The binder covered a patch of strands and loops on the small subunit of a bacterial NAD(P)H nitrite reductase, where exposed leucine, valine, proline and tyrosine side chains lay among charged residues.

Target sequence: MERLIKVGNCQDIPQGEGRRYFLNGEAVGVFNLGNKIFAISNLCPHLGGPLSDGLILGEEVVCPLHYRKVNLKTGCVKNEYEKVRTYEVVLKNGEIYLKS

Starting minibinder, 93 residues: QRRVRRGRGAIFYKSLREVDTGGEPPESSKKELFRLYHEYVEEKEEQGLIDLEDLSPEAVLEILREMLNDPRLSPSVRRLLERMIRELERELQ

Structure prediction before any mutation:
């Protein structure tokens, strides 16, 4: 049975930014696009770049190390067959929960 | 070689993370500078002028210097860019 684990509050993530959290020892990037919040594994599949420090363009994040583009909704890496894990996000009164 | 291959591709990121602002520009200035830098590197990669997997410190510095001529720079982003250039120049001596 999956559990909801609180990781933070929407107020801590300005629109257009990401933050790193940890869920069961794994780094998760949480990204606030204003009307949507996405959560994906924080490690770029290429060489482990921290996606939470990346550049958000539309619904993609650009890894800061080698500029791989990762779709925040699907976890797919543009022009590559690699994916990062995505997490379901639940919002309650501005608090962010992830399904583990 | 003083740097691992992954670190060479990350020179801009490391410089942006580590730049000492002293009186801090807002985090939005770092984001704005990253956005502008990304435009420059994408255009140069499309033209075959650079390899995104292996940007030398000298190549990063050249791009940053070129950006100083960009009319879109706000004063705070310009100050941040100038600091990054100075710190990277110092590291290359």
């Amino acid at each position: 049975m999956e559990r909801l684990i609180k990781v933070g509050n929407c107020q801590d993530i300005p629109q257009g930014e990401g933050r790193r959290y940890f869920l069961n020892g794994e780094a998760v990037g949480v990204f606030n696009l204003g009307n949507k919040i996405f959560a994906i594994s924080n490690l770029c599949p290429h060489l482990g770049g921290p996606l939470s420090d990346g550049l958000i363009l539309g619904e993609e994040v650009v890894c800061p190390l080698h500029y791989r583009k990762v779709n925040l909704k699907t976890g797919c890496v543009k022009n590559e067959y690699e994916k990062v894990r995505t997490y379901e996000v639940v919002l309650k009164n501005g608090e962010i929960y992830l399904k583990s | 070689q003083r740097r691992v291959r992954r670190g060479r591709g990350a020179i801009f990121y490391k410089s942006l993370r580590e730049v000492d602002t002293g009186g801090e520009p807002p985090e939005s200035s770092k984001k704005e500078l990253f956005r502008l830098y990304h435009e420059y590197v994408e255009e140069k990669e499309e033209q075959g002028l650079i390899d995104l997997e292996d940007l030398s410190p000298e190549a990063v510095l050249e791009i940053l210097r070129e950006m100083l001529n960009d009319p879109r720079l706000s004063p705070s982003v310009r100050r941040l860019l100038e600091r990054m250039i100075r710190e990277l120049e110092r590291e290359l001596q």

All structures and outcomes described here were computed from models of the complex, and none was measured. Mutations always refer to the binder, and target residues are identified as such.

The first variant combined K31R, F34Y, R35Y and E42D in helix 2. K31 had grazed target Q15 to E17 and L55, F34 lay against target G54, L55 and P64, R35 met target L55, and E42 formed a salt bridge with target K69. Modelling suggested that the mutations greatly hindered recognition. No reliable binding arrangement emerged, and the cause could not be assigned to any one change.

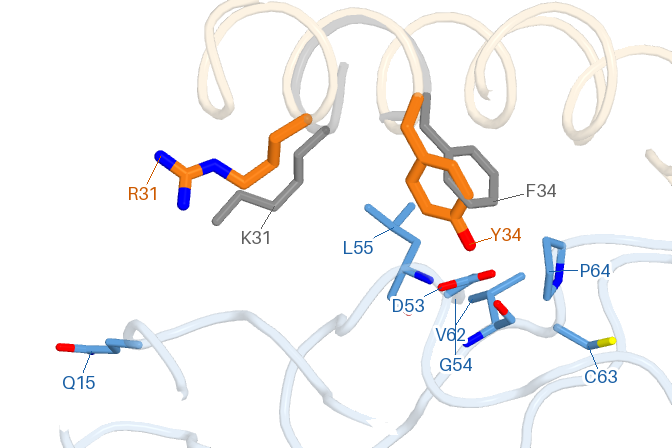
F34Y and K31R overlaid on the earlier pose near target Q15, G54, L55 and P64, with old side chains gray, new ones orange and target residues blue. The close-ups each come from a single predicted structure, whose polar contacts are dashed; the text goes by what most predictions agree on, which may be fewer bonds.

L55Q replaced a binder loop leucine that had no steady target contact. With it in place, the binder was predicted to outperform the starting design, and it became the running best. Q55 lightly touched target L65 and Y67, while binder R6 lost its hydrogen bond to the backbone of target L47. An amide may have suited this edge of the interface because it could engage polar groups.

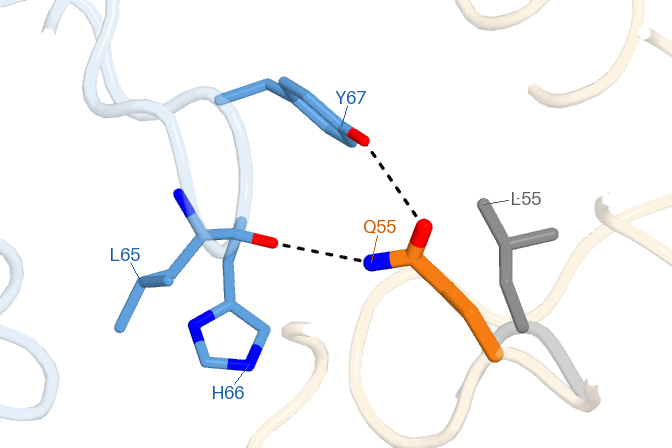
L55Q beside target L65, H66 and Y67.

E27K reversed the charge of a helix 2 residue with no lasting target contact. The computed effect was inconsequential, and the mutation was set aside. K27 lay near target R19, whose like charge may have offset any attraction to nearby acidic groups.

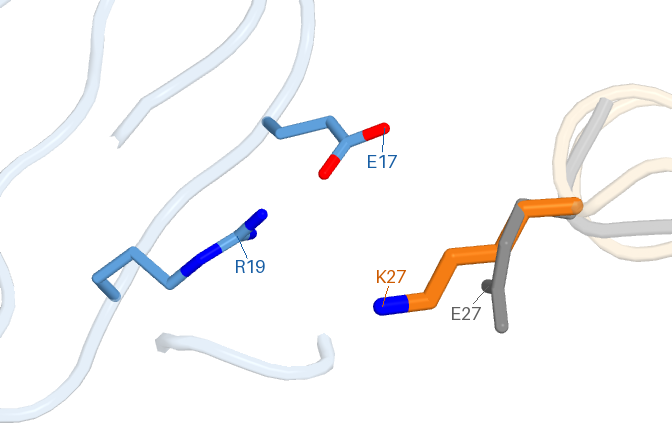
E27K near target E17 and R19.

R8Q, F12W, Y13F and L52F were tried together. In the loops, R8 had made a backbone hydrogen bond to target H66, and L52 rested on target Y67. In helix 1, F12 grazed that tyrosine, while Y13 lay against target P50, D53, P64 and L65 and hydrogen-bonded to the aspartate. The variant sharply reduced predicted binding and could not be placed with confidence. Loss of the Y13 hydroxyl was a plausible cause, though it was not tested alone.

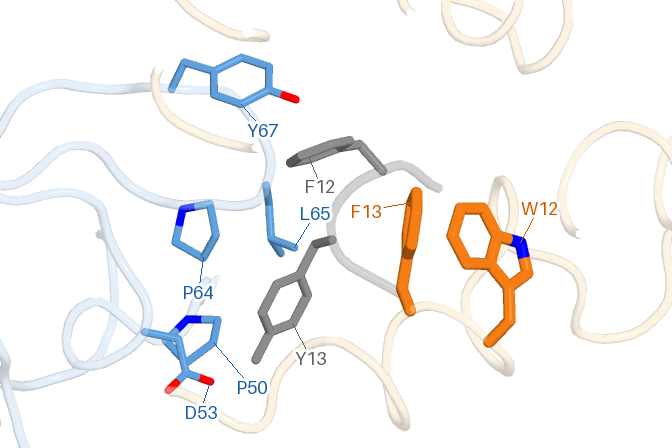
Y13F and F12W overlaid on the earlier pose, with target P50, D53, P64, L65 and Y67.

R8N, F34Y, R35M and H38Q altered the loop residue beside target H66 and the face of helix 2 covering target G54, L55, V62, P64 and Y67. Introducing them greatly lowered predicted affinity. The model found no dependable pose, perhaps because the new side chains at 34 and 38 fitted this largely nonpolar surface poorly.

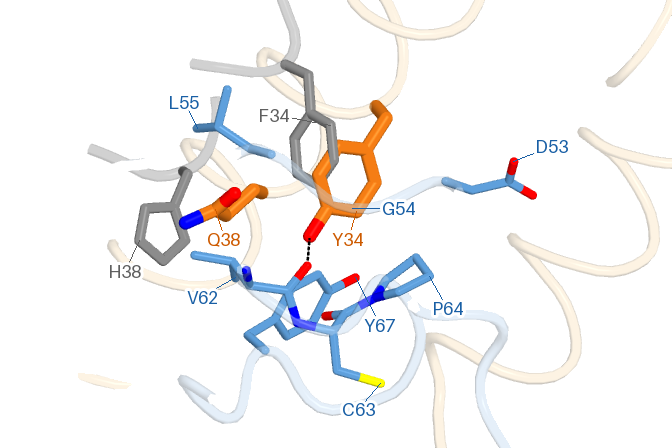
F34Y and H38Q with target G54, L55, V62, P64 and Y67.

A10G removed a loop methyl group where the binder brushed target L65, and was paired with E27K at the unengaged helix 2 position. The variant was expected to bind about as well as the running best and was not kept. G10 still only brushed target L65 and K27 again approached target R19, leaving the interface little changed.

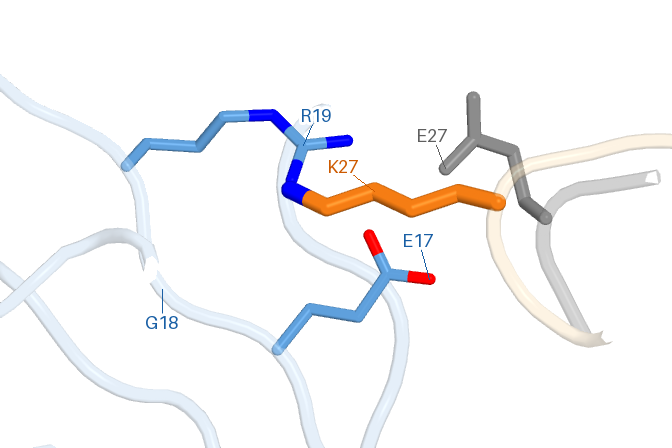
E27K beside target E17, G18 and R19.

Y37R replaced a helix 2 tyrosine in marginal contact with target Y67. The model indicated that it severely hindered recognition. No convincing complex was obtained, a result that so slight a contact did not explain. The ring may have supported the binder's own structure.

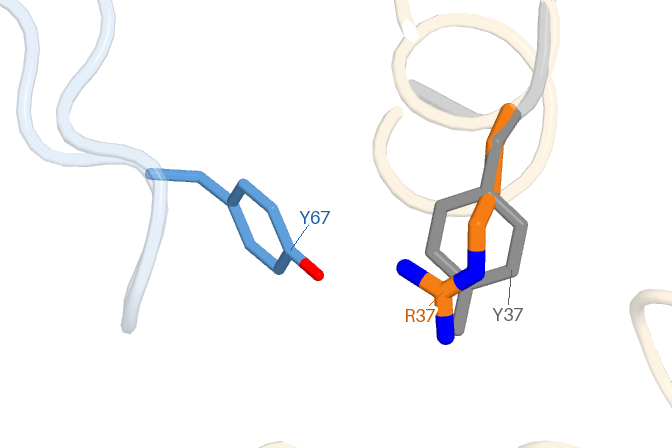
Y37R overlaid on the earlier pose beside target Y67.

K31E changed a helix 2 lysine that, in the running best, hydrogen-bonded to the backbone of target G16 and leaned on target E17. With glutamate there, the binder fell far behind in the predictions and had no well-defined pose. A carboxylate next to the acidic target E17 probably introduced repulsion.

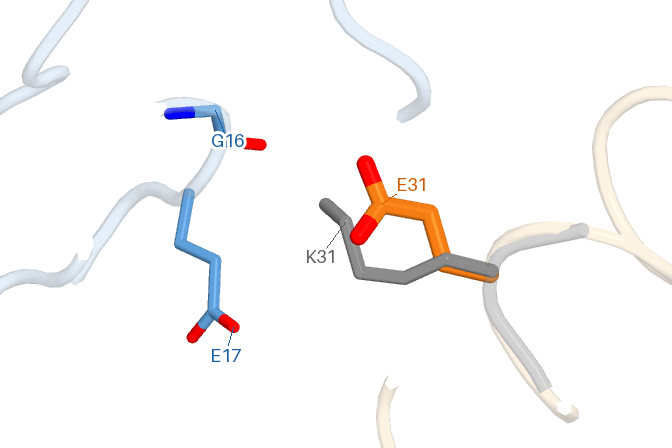
K31E overlaid on the earlier pose near target G16 and E17.

Y13E, F34L, Y37I and Q55M replaced the tyrosine bonded to target D53, the phenylalanine over target G54 and P64, and residues lightly touching target Y67. The computed verdict was strongly detrimental, with no trustworthy placement. Setting an acid against target D53 and removing aromatic surface could both have contributed.

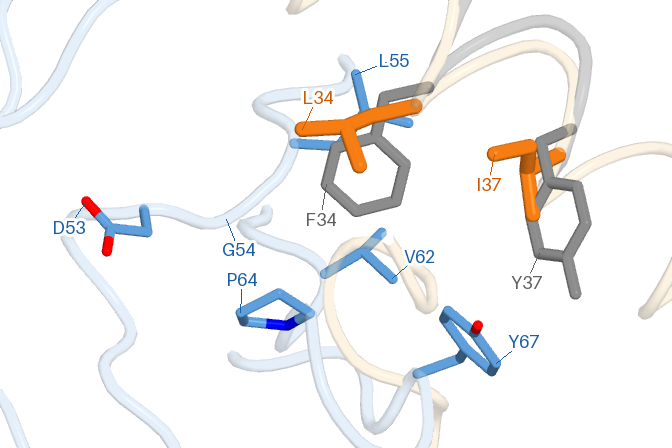
F34L and Y37I overlaid on the earlier pose, with target G54, L55, P64 and Y67.

F34Y alone added a hydroxyl to the helix 2 ring seated on target G54, L55, P64 and Y67. It greatly reduced predicted binding, and the binder's position became uncertain. The site probably offered neither room nor a hydrogen-bond partner for a buried hydroxyl. This mutation could have sufficed to impair the earlier combinations containing it, although their other changes were not thereby cleared.

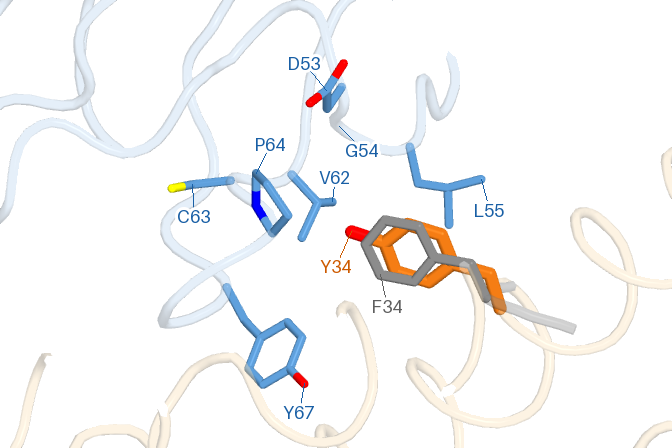
F34Y among target G54, L55, V62, C63, P64 and Y67.

A10S and E42I changed the loop alanine near target L65 and the helix 2 glutamate paired with target K69. Introducing them lowered modelled affinity steeply and left no credible pose. Isoleucine could not maintain the salt bridge, a likely explanation, though an effect of the serine was not excluded.

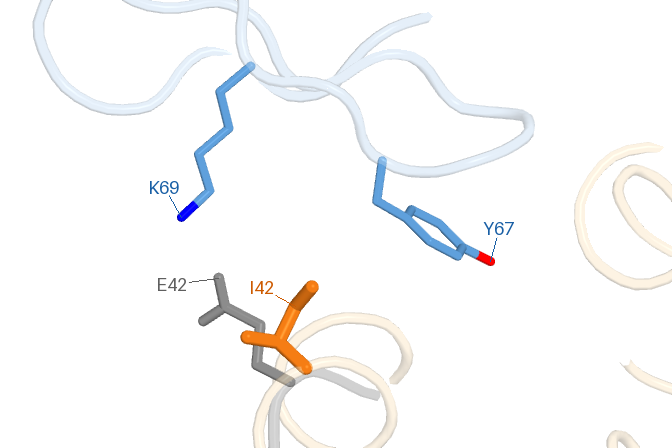
E42I overlaid on the earlier pose beside target Y67 and K69.

A10G and E27K were then combined with S15V and H38Y. S15 in helix 1 had no steady target contact, whereas H38 in helix 2 lay across target L55, V62 and Y67. The variant was predicted to bind better, and all four mutations entered the running best. Y38 kept the histidine's contacts and also reached target L57, while G10 formed a backbone-to-backbone hydrogen bond with target L65. V15 stayed out of contact, and K27 remained near target R19. Since A10G with E27K had been neutral, broader coverage of the hydrophobic strands by Y38 was a reasonable explanation, but no variant isolated it.

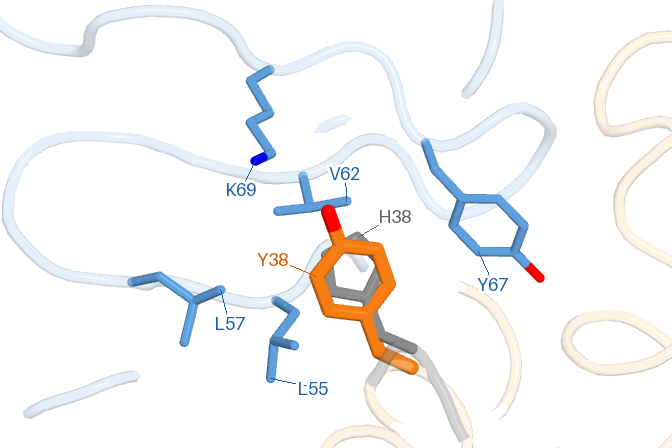
H38Y with target L55, L57, V62, Y67 and K69.

R8L, F12Y, Y37A and Y38M altered light contacts with target H66 and Y67, along with the ring spanning target L55, L57, V62 and Y67. Modelling pointed to much poorer recognition, without a reliable pose. Removing neighbouring aromatic rings from helix 2 may have weakened both the interface and the binder's internal packing.

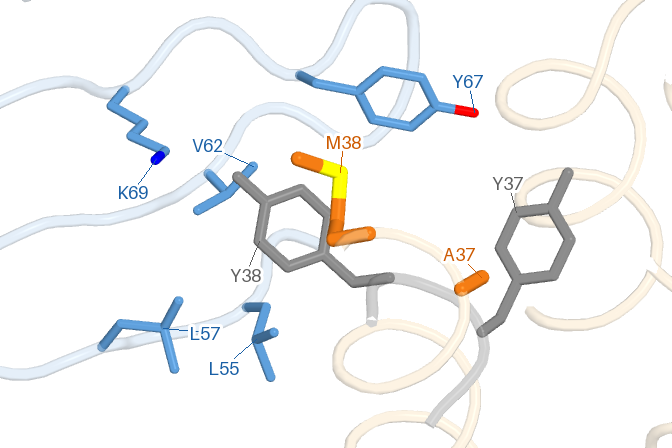
Y38M and Y37A near target L55, L57, V62 and Y67.

L16M and K31L replaced a helix 1 leucine without steady target contact and the helix 2 lysine, which by then only skimmed target Q15, G16 and E17. With both in place, the binder was predicted to outperform the running best, and both were carried forward. M16 remained out of contact, and L31 settled against target E17. Binder K27 now hydrogen-bonded to the backbones of target G18 and S52 and formed a salt bridge with target D53. Removing a nearby positive charge may have let K27 occupy this polar site, although an indirect contribution from M16 remained possible.

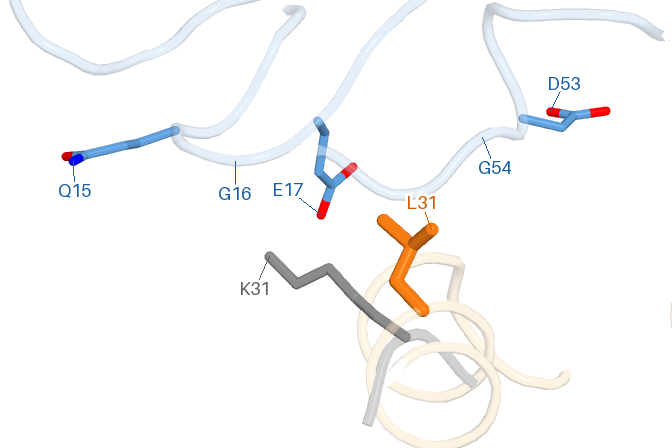
K31L beside target Q15, G16, E17, D53 and G54.

G10A, L49E, L52I and E91A came next. G10 had bonded to the backbone of target L65 and L52 rested on target Y67, while loop residue L49 and helix 4 residue E91 had no steady contact. The computed effect was negligible, so the running best stood. A10 lay against target L65 without the hydrogen bond, and I52 still met target Y67. Binder E53 exchanged its hydrogen bond to target H46 for packing against target H66, and binder V41 lost contact with target Y67. These gains and losses may have balanced.

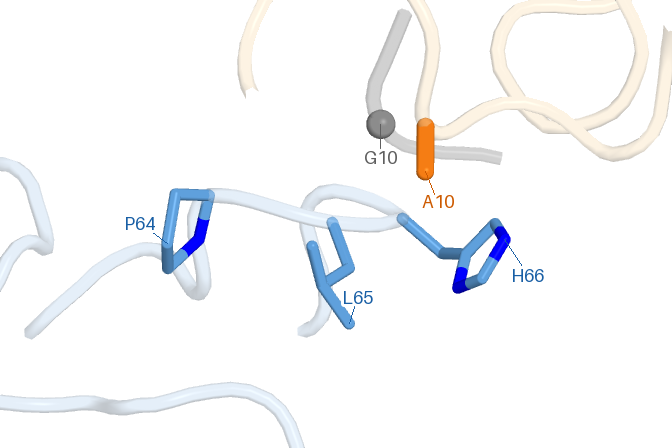
G10A beside target P64, L65 and H66.

Y13Q, F34Y, E42L and L52P changed residues that engaged target D53, P64, K69 and Y67, respectively. Together they reduced predicted binding drastically, leaving no dependable arrangement. F34Y had been damaging alone, so the costs of the other mutations could not be distinguished.

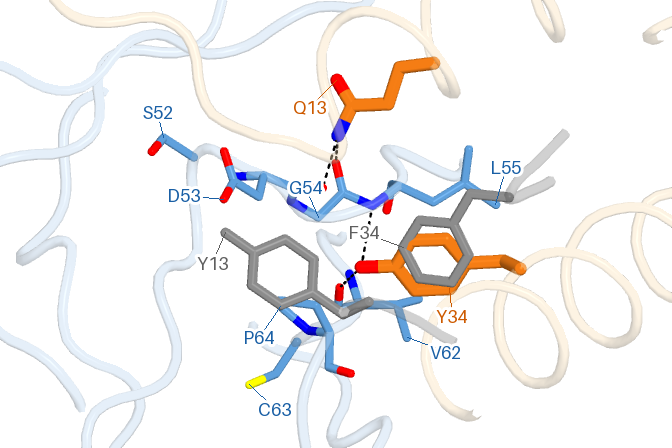
F34Y and Y13Q with target S52, D53, G54, L55 and P64.

L52R put a charged side chain at the loop position resting on target Y67. Introducing it left predicted affinity about the same, and it was not retained. R52 preserved the contact, while binder E53 again traded its bond to target H46 for contact with target H66. The aliphatic stem of arginine probably stood in for leucine.

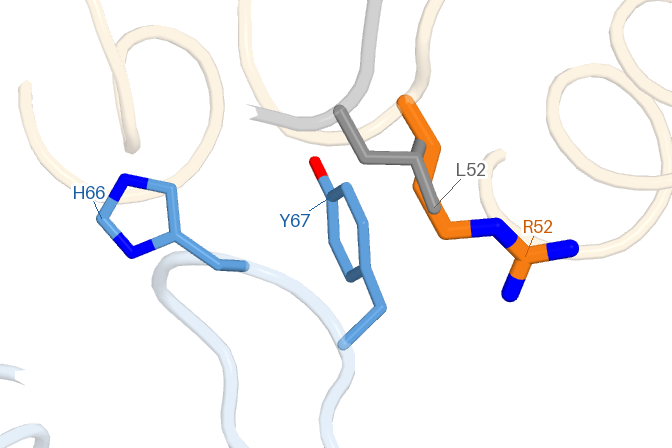
L52R beside target H66 and Y67.

The best design overall carried A10G, S15V, L16M, E27K, K31L, H38Y and L55Q. It was predicted to bind far better than the starting design, with a confidently modelled interface.

Final sequence: QRRVRRGRGGIFYKVMREVDTGGEPPKSSKLELFRLYYEYVEEKEEQGLIDLEDQSPEAVLEILREMLNDPRLSPSVRRLLERMIRELERELQ

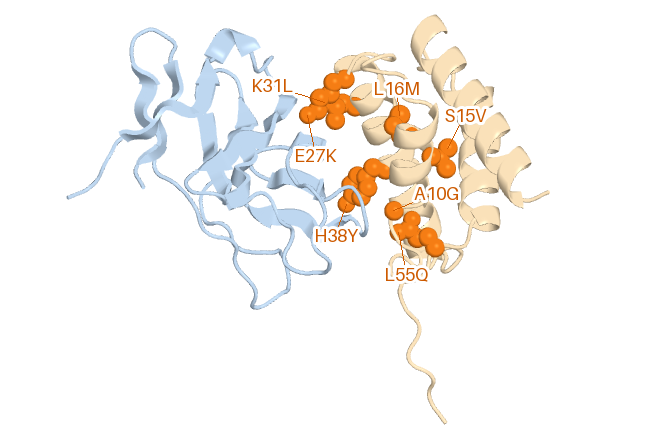
The whole final complex, with the target pale blue, the binder pale orange and side chains that differ from the start as orange spheres.

The predictions favored an aromatic core over the target's nonpolar patch. This comprised a tyrosine at 13, packed among the target's loops and bonded to target D53, a phenylalanine at 34 over target G54 and P64, and a tyrosine at 38 reaching across to target L57. Binder R35, V41 and L52 extended the packing, and position 52 also accepted isoleucine or arginine.

Around that core, the favored design matched polar groups to the target's rim: K27 to target D53 and nearby backbone, E42 to target K69, E53 to target H46 and R68, and Q55 to target Y67 and the backbone of target L65. K27 found these partners only once L31 and M16 were present, while position 10 tolerated glycine or alanine. The clearest changes to avoid were a hydroxyl on the ring at 34, an acid at 31 and arginine in place of Y37. The predictions also disfavored replacing Y13 or E42, or losing the ring at 38, although that evidence came only from combined mutations.